Designing a minibinder against a Verrucomicrobiae RNA polymerase sigma factor

This site poses a mixed chemical problem: its helices and loops offer greasy side chains that favor burial, beside arginines and backbone groups that need polar partners if water is displaced. The target is an RNA polymerase sigma factor from Verrucomicrobiae, possibly just one domain, and the binder has 63 residues.

Target: MPEPDKNQTAMVQRLFVQHLVPLRGFLLGLTGDFHRVDDLVQETFLTALEKAADFEEGGNFRAWIFAIGRFKVLSFLRDAGREPLLFESDVVERLADAAPDFSANDERMRHLQACIEKLAPHSRRAMELHYQHGHPPRDVAPAMGWSVNAVRVALSRARAAVRECIEQRMAMEGARR

Starting binder: VKLTKAQKKHLLDIYRFARLVKIMMNYPEANKLMEAIKEIGKEAGLDIDEVMSKIDDDFFDFQ

Backbone model:
Amino acid sequence: MPEPDKNQTAMVQRLFVQHLVPLRGFLLGLTGDFHRVDDLVQETFLTALEKAADFEEGGNFRAWIFAIGRFKVLSFLRDAGREPLLFESDVVERLADAAPDFSANDERMRHLQACIEKLAPHSRRAMELHYQHGHPPRDVAPAMGWSVNAVRVALSRARAAVRECIEQRMAMEGARR
Amino acid sequence: VKLTKAQKKHLLDIYRFARLVKIMMNYPEANKLMEAIKEIGKEAGLDIDEVMSKIDDDFFDFQ
């Protein structure tokens, strides 16, 4: 196995940073979950560093890094027994191409996860049932043991709380820049 | 495009997540992904717009 030198490793690190946004879009297209995306980005980075000597300078880094990312997702899903959800490569590529530029709002996306985790557990559950599982409020209500109006109020308050939380975190980061 | 039932559900889950991001973060760039998902769904016999019309409370209850 060839050993990468410091120049080769530094080149892969620079190219990885340049491709971070499209890689996140690609991995989001495979998983639909920011939790998995951040972990998979880290695993892809570590694997890319281990395999840095395999990347030919002047080659197609996007294709190379996406192959590593796809392999990490497949390995993760296989270990969890969930690989049947993985799309064929043509679908994955179309999804990745369509999610090309989160860079302008990348900080806001990182804050979304943290702000959802700050919700009270019942508010977070109602949000999951409605937004991630596609249940209308009338179907969320029995699952929560609530009235439909209570579900609608809880969802409205949760959306507002998450939006406000993101804006506050973004304002704090903007003041430091 | 051919998708299994599980893959159609996964595609719809990605769409709902992209829509949540658009709404929560005022993030119009999510529209491009949402449109691509609708095109893929249409090719696979999944009408995303029809499915989402059943969850229209999202659009009228914003605060």

All structures and changes in binding here are predicted, not measured. Each step mutates the binder and is compared with the incumbent, the best design so far.

Step 1. H10Y replaces a histidine that touches target F87 and hydrogen-bonds to the target L30 backbone; L20F replaces a leucine against target Y131. The pair is predicted to improve binding and becomes the incumbent. Y10 stays on F87, while F20 extends to target I116 and M127, suggesting that a larger nonpolar side chain fills this pocket better.

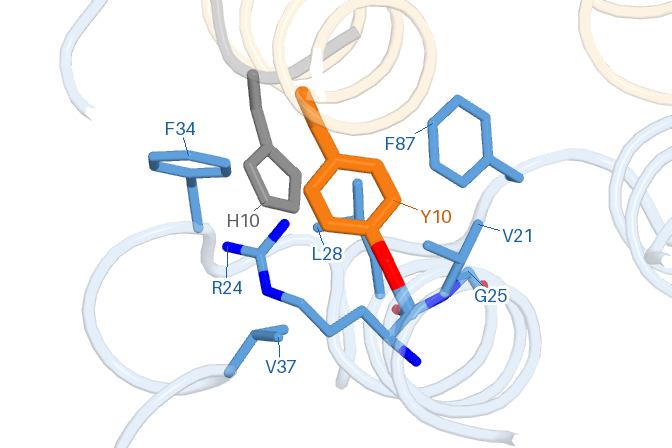
H10Y near target L28, F34 and F87, with the old side chain gray, the new one orange and target residues blue. These views use one predicted model apiece and draw its polar contacts as dashes; the discussion ignores those that don't recur across predictions.

Step 2. F17R changes a residue without steady contact, Y27D one against target P100 to N105, and L33F one against target L95, A98 and P100. With these in place, predicted binding rises, and all are kept. R17 hydrogen-bonds to the backbone of target T31 and G32, D27 bonds to target N105, and F33 adds target G29 and A99. Both polar pairing and broader burial may contribute.

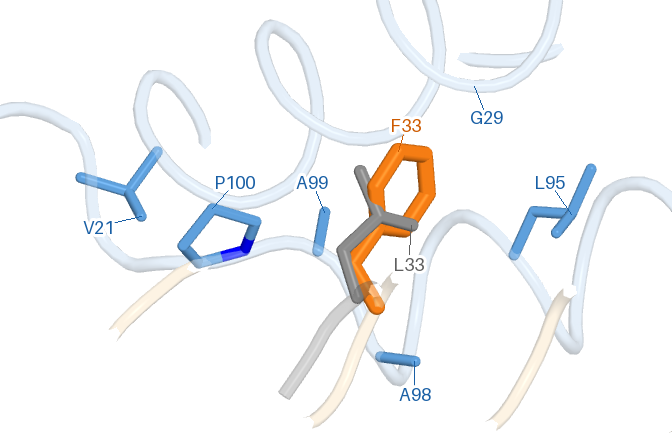
L33F among target G29, L95, A98, A99 and P100.

Step 3. I23F alters a contact with target R159 and R163, and K32P one with target A98. Engineered into the incumbent, they tighten modelled binding and carry forward. F23 lies against R163 and P32 only grazes A98, which hardly explains the gain. The benefit may be indirect: binder R17 shifts to the backbone of target G29 and L30, and binder K9 finds that of target G134.

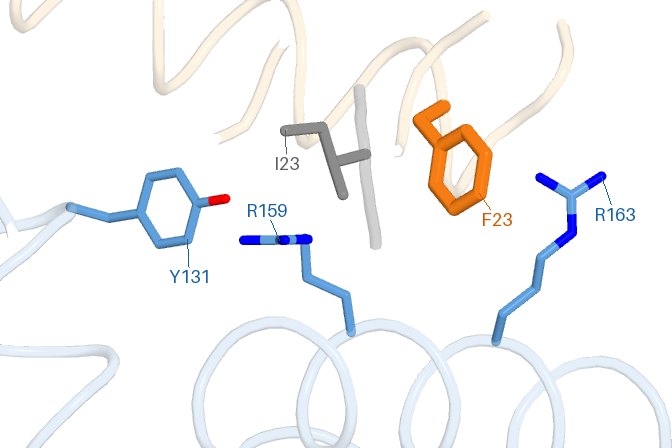
I23F beside target Y131, R159 and R163.

Step 4. D13M changes a residue skimming target G134; D57W removes one that touches target P137 and forms a salt bridge with target R152. Predicted affinity is reduced, and the incumbent stays. M13 settles against G134, but W57 merely brushes target R159. The added packing probably cannot repay the lost charge pair.

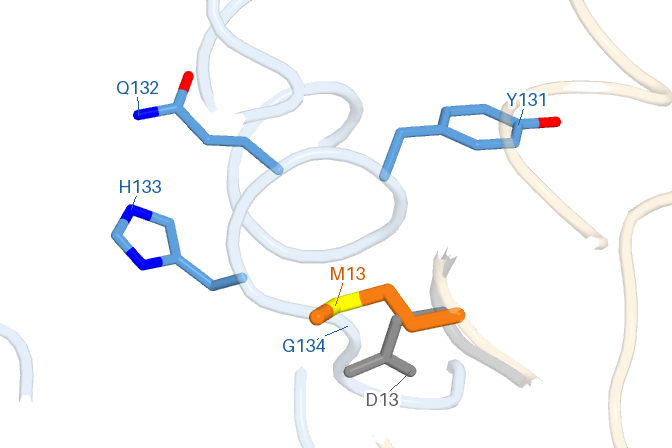
D13M beside target Y131, Q132, H133 and G134.

Step 5. I14M and E29S replace residues resting on target G29, L30 and F87, and on target D101 and F102, respectively. The computed verdict is unfavorable, so neither is kept. M14 keeps L30 but trades its other partners for target L95, while S29 bonds to the D101 backbone and leaves F102. Thinner coverage of the two phenylalanines may be the cost.

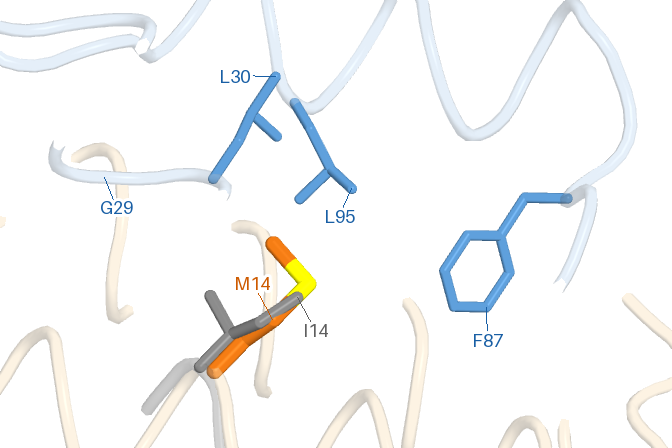
I14M among target G29, L30, F87 and L95.

Step 6. K9N, Y10I and D13S come together. K9 bonds to the target G134 backbone, which D13 grazes; Y10 now covers target L30, L77, L85 and F87 and bonds to the L30 backbone. The set is predicted to impair binding severely and is dropped. N9 and S13 find no steady partner, and I10 retains only F87. The shorter side chains appear unable to span these gaps.

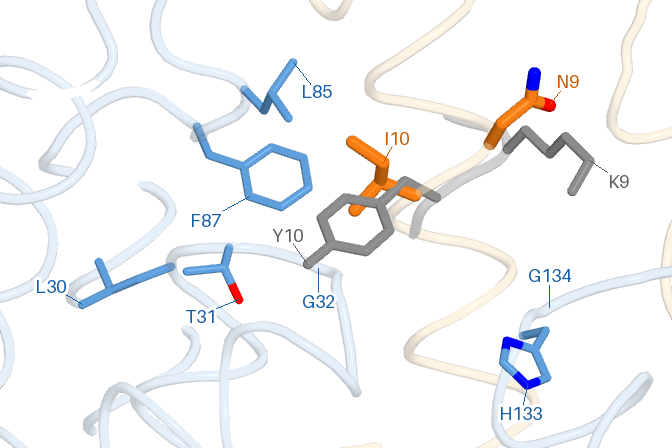
Y10I and K9N with target L30, L85, F87 and G134.

Step 7. M25Q changes a methionine nestled among target F102, N105, R108, M109 and L112; P32Y changes a marginal contact with target A98. With both in place, predicted binding falls sharply, and the incumbent stands. Y32 remains marginal. Q25 keeps a backbone hydrogen bond to R108 but packs only against M109, suggesting that an amide suits this largely greasy recess poorly.

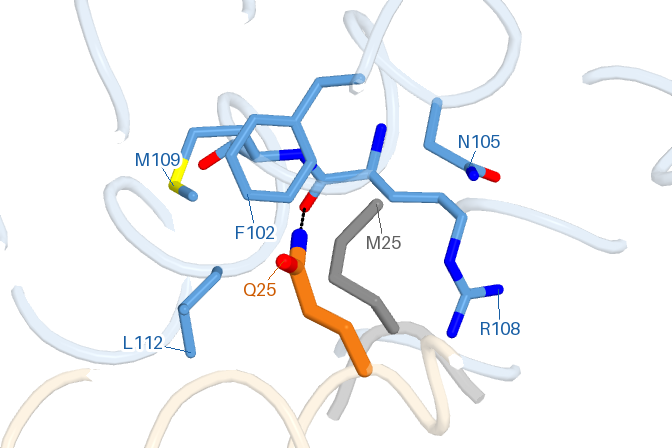
M25Q among target F102, N105, R108, M109 and L112.

Step 8. I14Q alters the contact with target G29, L30 and F87, and F23L that with target R163. R17M removes an arginine bonded to the backbone of target G29, L30, Y131 and Q132. Together they greatly loosen modelled binding and are discarded. The binder shifts: Q14 holds only G29, L23 makes a backbone bond to R163, and M17 scarcely reaches Q132. Methionine cannot donate arginine's side-chain hydrogen bonds, a likely part of the loss.

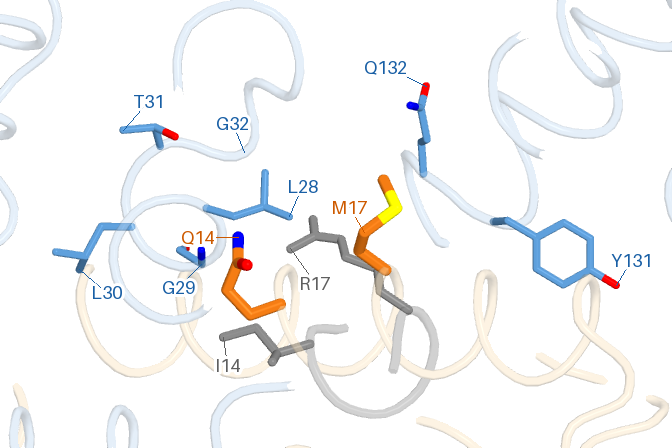
R17M and I14Q near target G29, L30, Y131 and Q132.

Step 9. R16E reverses a charge lying against target Y131, and E39R reverses one at the fringe of target R94. Predicted affinity is much reduced, leaving the incumbent unchanged. E16 hardly meets Y131 or target H130, R39 stays peripheral, and binder R17 loses its bonds to target G29 and L30. R16 may help hold its neighbor in place, though repulsion between R39 and R94 could also matter.

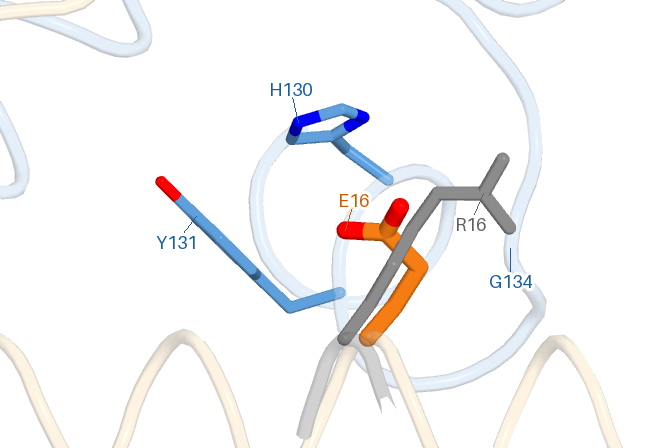
R16E near target H130, Y131 and G134.

Step 10. F20Y adds a hydroxyl to a ring now enclosed by target F34, L112, I116, M127, Y131 and R159; E39K changes the fringe contact with target R94. The computed verdict is strongly unfavorable, and both are dropped. K39 stays peripheral, while Y20 retains only M127 and Y131. The pocket may lack room or a polar partner for the hydroxyl.

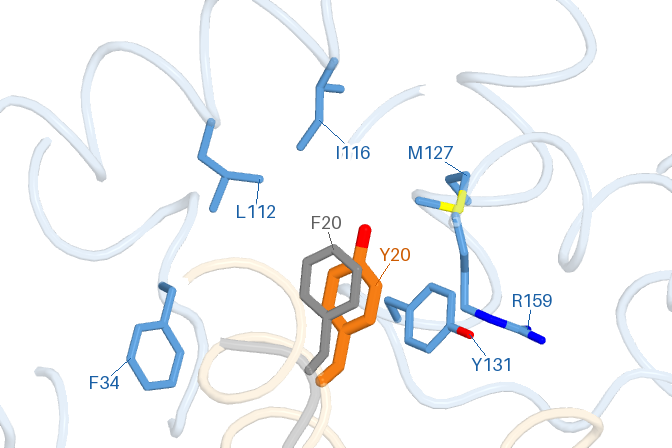
F20Y among target F34, L112, I116, M127, Y131 and R159.

Step 11. R16M and R17Y replace the arginines that lie against target Y131 and bond to the target backbone, respectively. The pair is expected to weaken binding greatly and is not kept. M16 moves to target H130, and Y17 packs against target L28 and F34 without those hydrogen bonds. Nonpolar contact seems a poor substitute here.

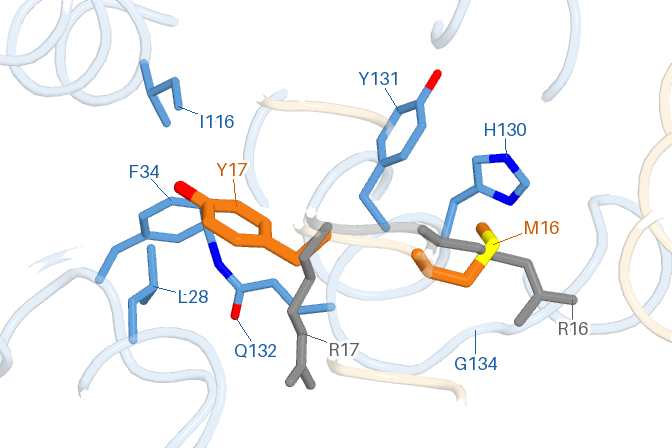
R17Y and R16M near target L28, F34, H130 and Y131.

Step 12. L11F enlarges a residue on target F87. D58F removes an aspartate that hydrogen-bonds to target H130 and Y131 and pairs with target R159. With these in place, predicted binding falls steeply, so the incumbent remains. F11 adds target V91, but binder I14 leaves F87. F58 rests on R159 without any of the polar links, plausibly a major cost.

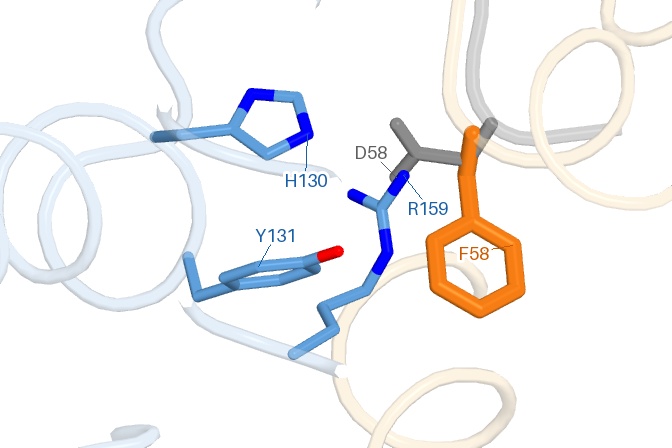
D58F beside target H130, Y131 and R159.

Step 13. R17H changes the arginine bonded to the target backbone, F20L the pocket ring, and M24Q a methionine against target L112, R159, V162, R163 and I166. In the incumbent they loosen modelled binding substantially and are rejected. H17 keeps a hydrogen bond only to target Y131, and L20 touches just Y131 and R159. Q24 gains bonds to the target backbone but loses I166. Reduced reach and burial probably outweigh the new bonds.

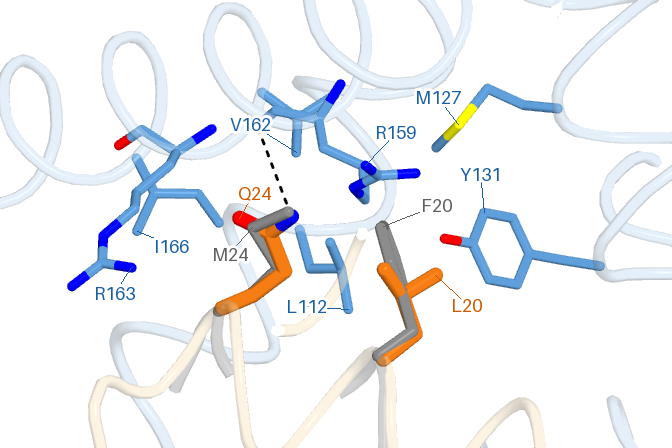
M24Q and F20L among target L112, M127, Y131, V162 and I166.

Step 14. Q7Y replaces a glutamine that touches target L85 and F87 and bonds to the target L86 backbone; D58S shortens the partner of target H130, Y131 and R159. Predicted affinity is far lower, and neither is retained. Y7 packs on L86 and F87 without the hydrogen bond. S58 touches target L155 and makes a backbone bond to R159 but cannot form the salt bridge, again pointing to a need for carboxylate.

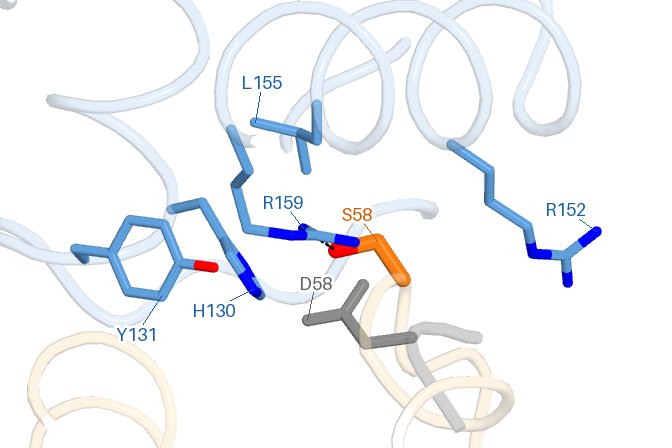
D58S near target H130, Y131, L155 and R159.

Step 15. L11E and R16I alter the contacts with target F87 and Y131, while D61N neutralizes an aspartate bonded to target S156 and paired with target R159. The computed verdict is very unfavorable, and the incumbent holds. The complex cannot be placed reliably, so the new contacts are unknown. A charge beside F87 and a lost salt bridge are possible causes only.

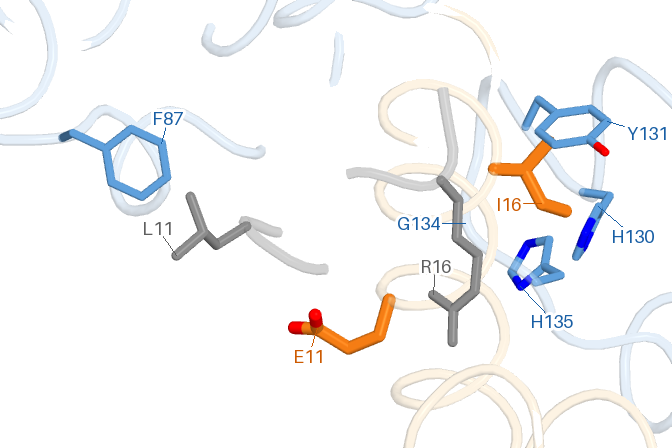
R16I and L11E, laid onto the earlier design's pose, near target F87, H130 and Y131.

Step 16. Y10F removes the hydroxyl from the ring that bonds to target L30 and reaches target L77. L11F and R16K alter the contacts with target F87 and Y131. These modest changes are predicted to impair binding greatly and are dropped. F10 loses the bond and L77, F11 adds target V91 as binder I14 leaves F87, and K16 only skims Y131 and target G134. Several small misfits may add up.

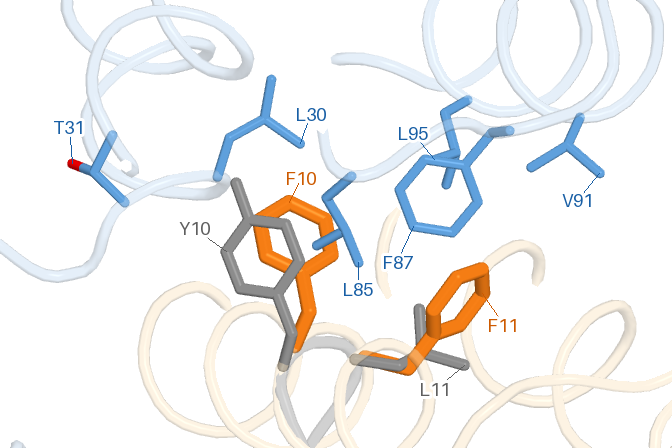
Y10F and L11F near target L30, L85, F87 and V91, with the old binder laid onto the new pose.

The best design is the one from step 3, carrying H10Y, F17R, L20F, I23F, Y27D, K32P and L33F. Its predicted binding is far better than the starting design's, and its interface is modelled with confidence.

Final binder: VKLTKAQKKYLLDIYRRARFVKFMMNDPEANPFMEAIKEIGKEAGLDIDEVMSKIDDDFFDFQ

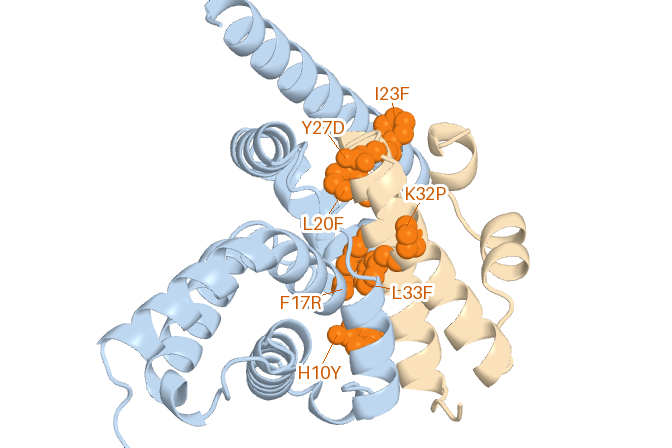
The whole final complex, with the target pale blue, the binder pale orange and side chains that differ from the start as orange spheres.

Because mutations always come in groups, the preferences at single positions are inferences. For burial, the predictions favor binder F20 in the pocket around target I116, M127 and Y131, methionines at 24 and 25 around target L112, and F33 against target L95 to P100. Around target F87, they favor binder Y10 with its hydroxyl, flanked by aliphatic L11 and I14.

For polar pairing, they favor binder R17 reaching the target backbone, R16 beside it on target Y131, and Q7 bonding to target L86. Binder aspartates 57, 58 and 61 supply the negative charge that meets target R152 and R159. The predictions argue against putting polar groups in the greasy pockets, removing these carboxylates, replacing either arginine, or trading established hydrogen bonds for extra bulk.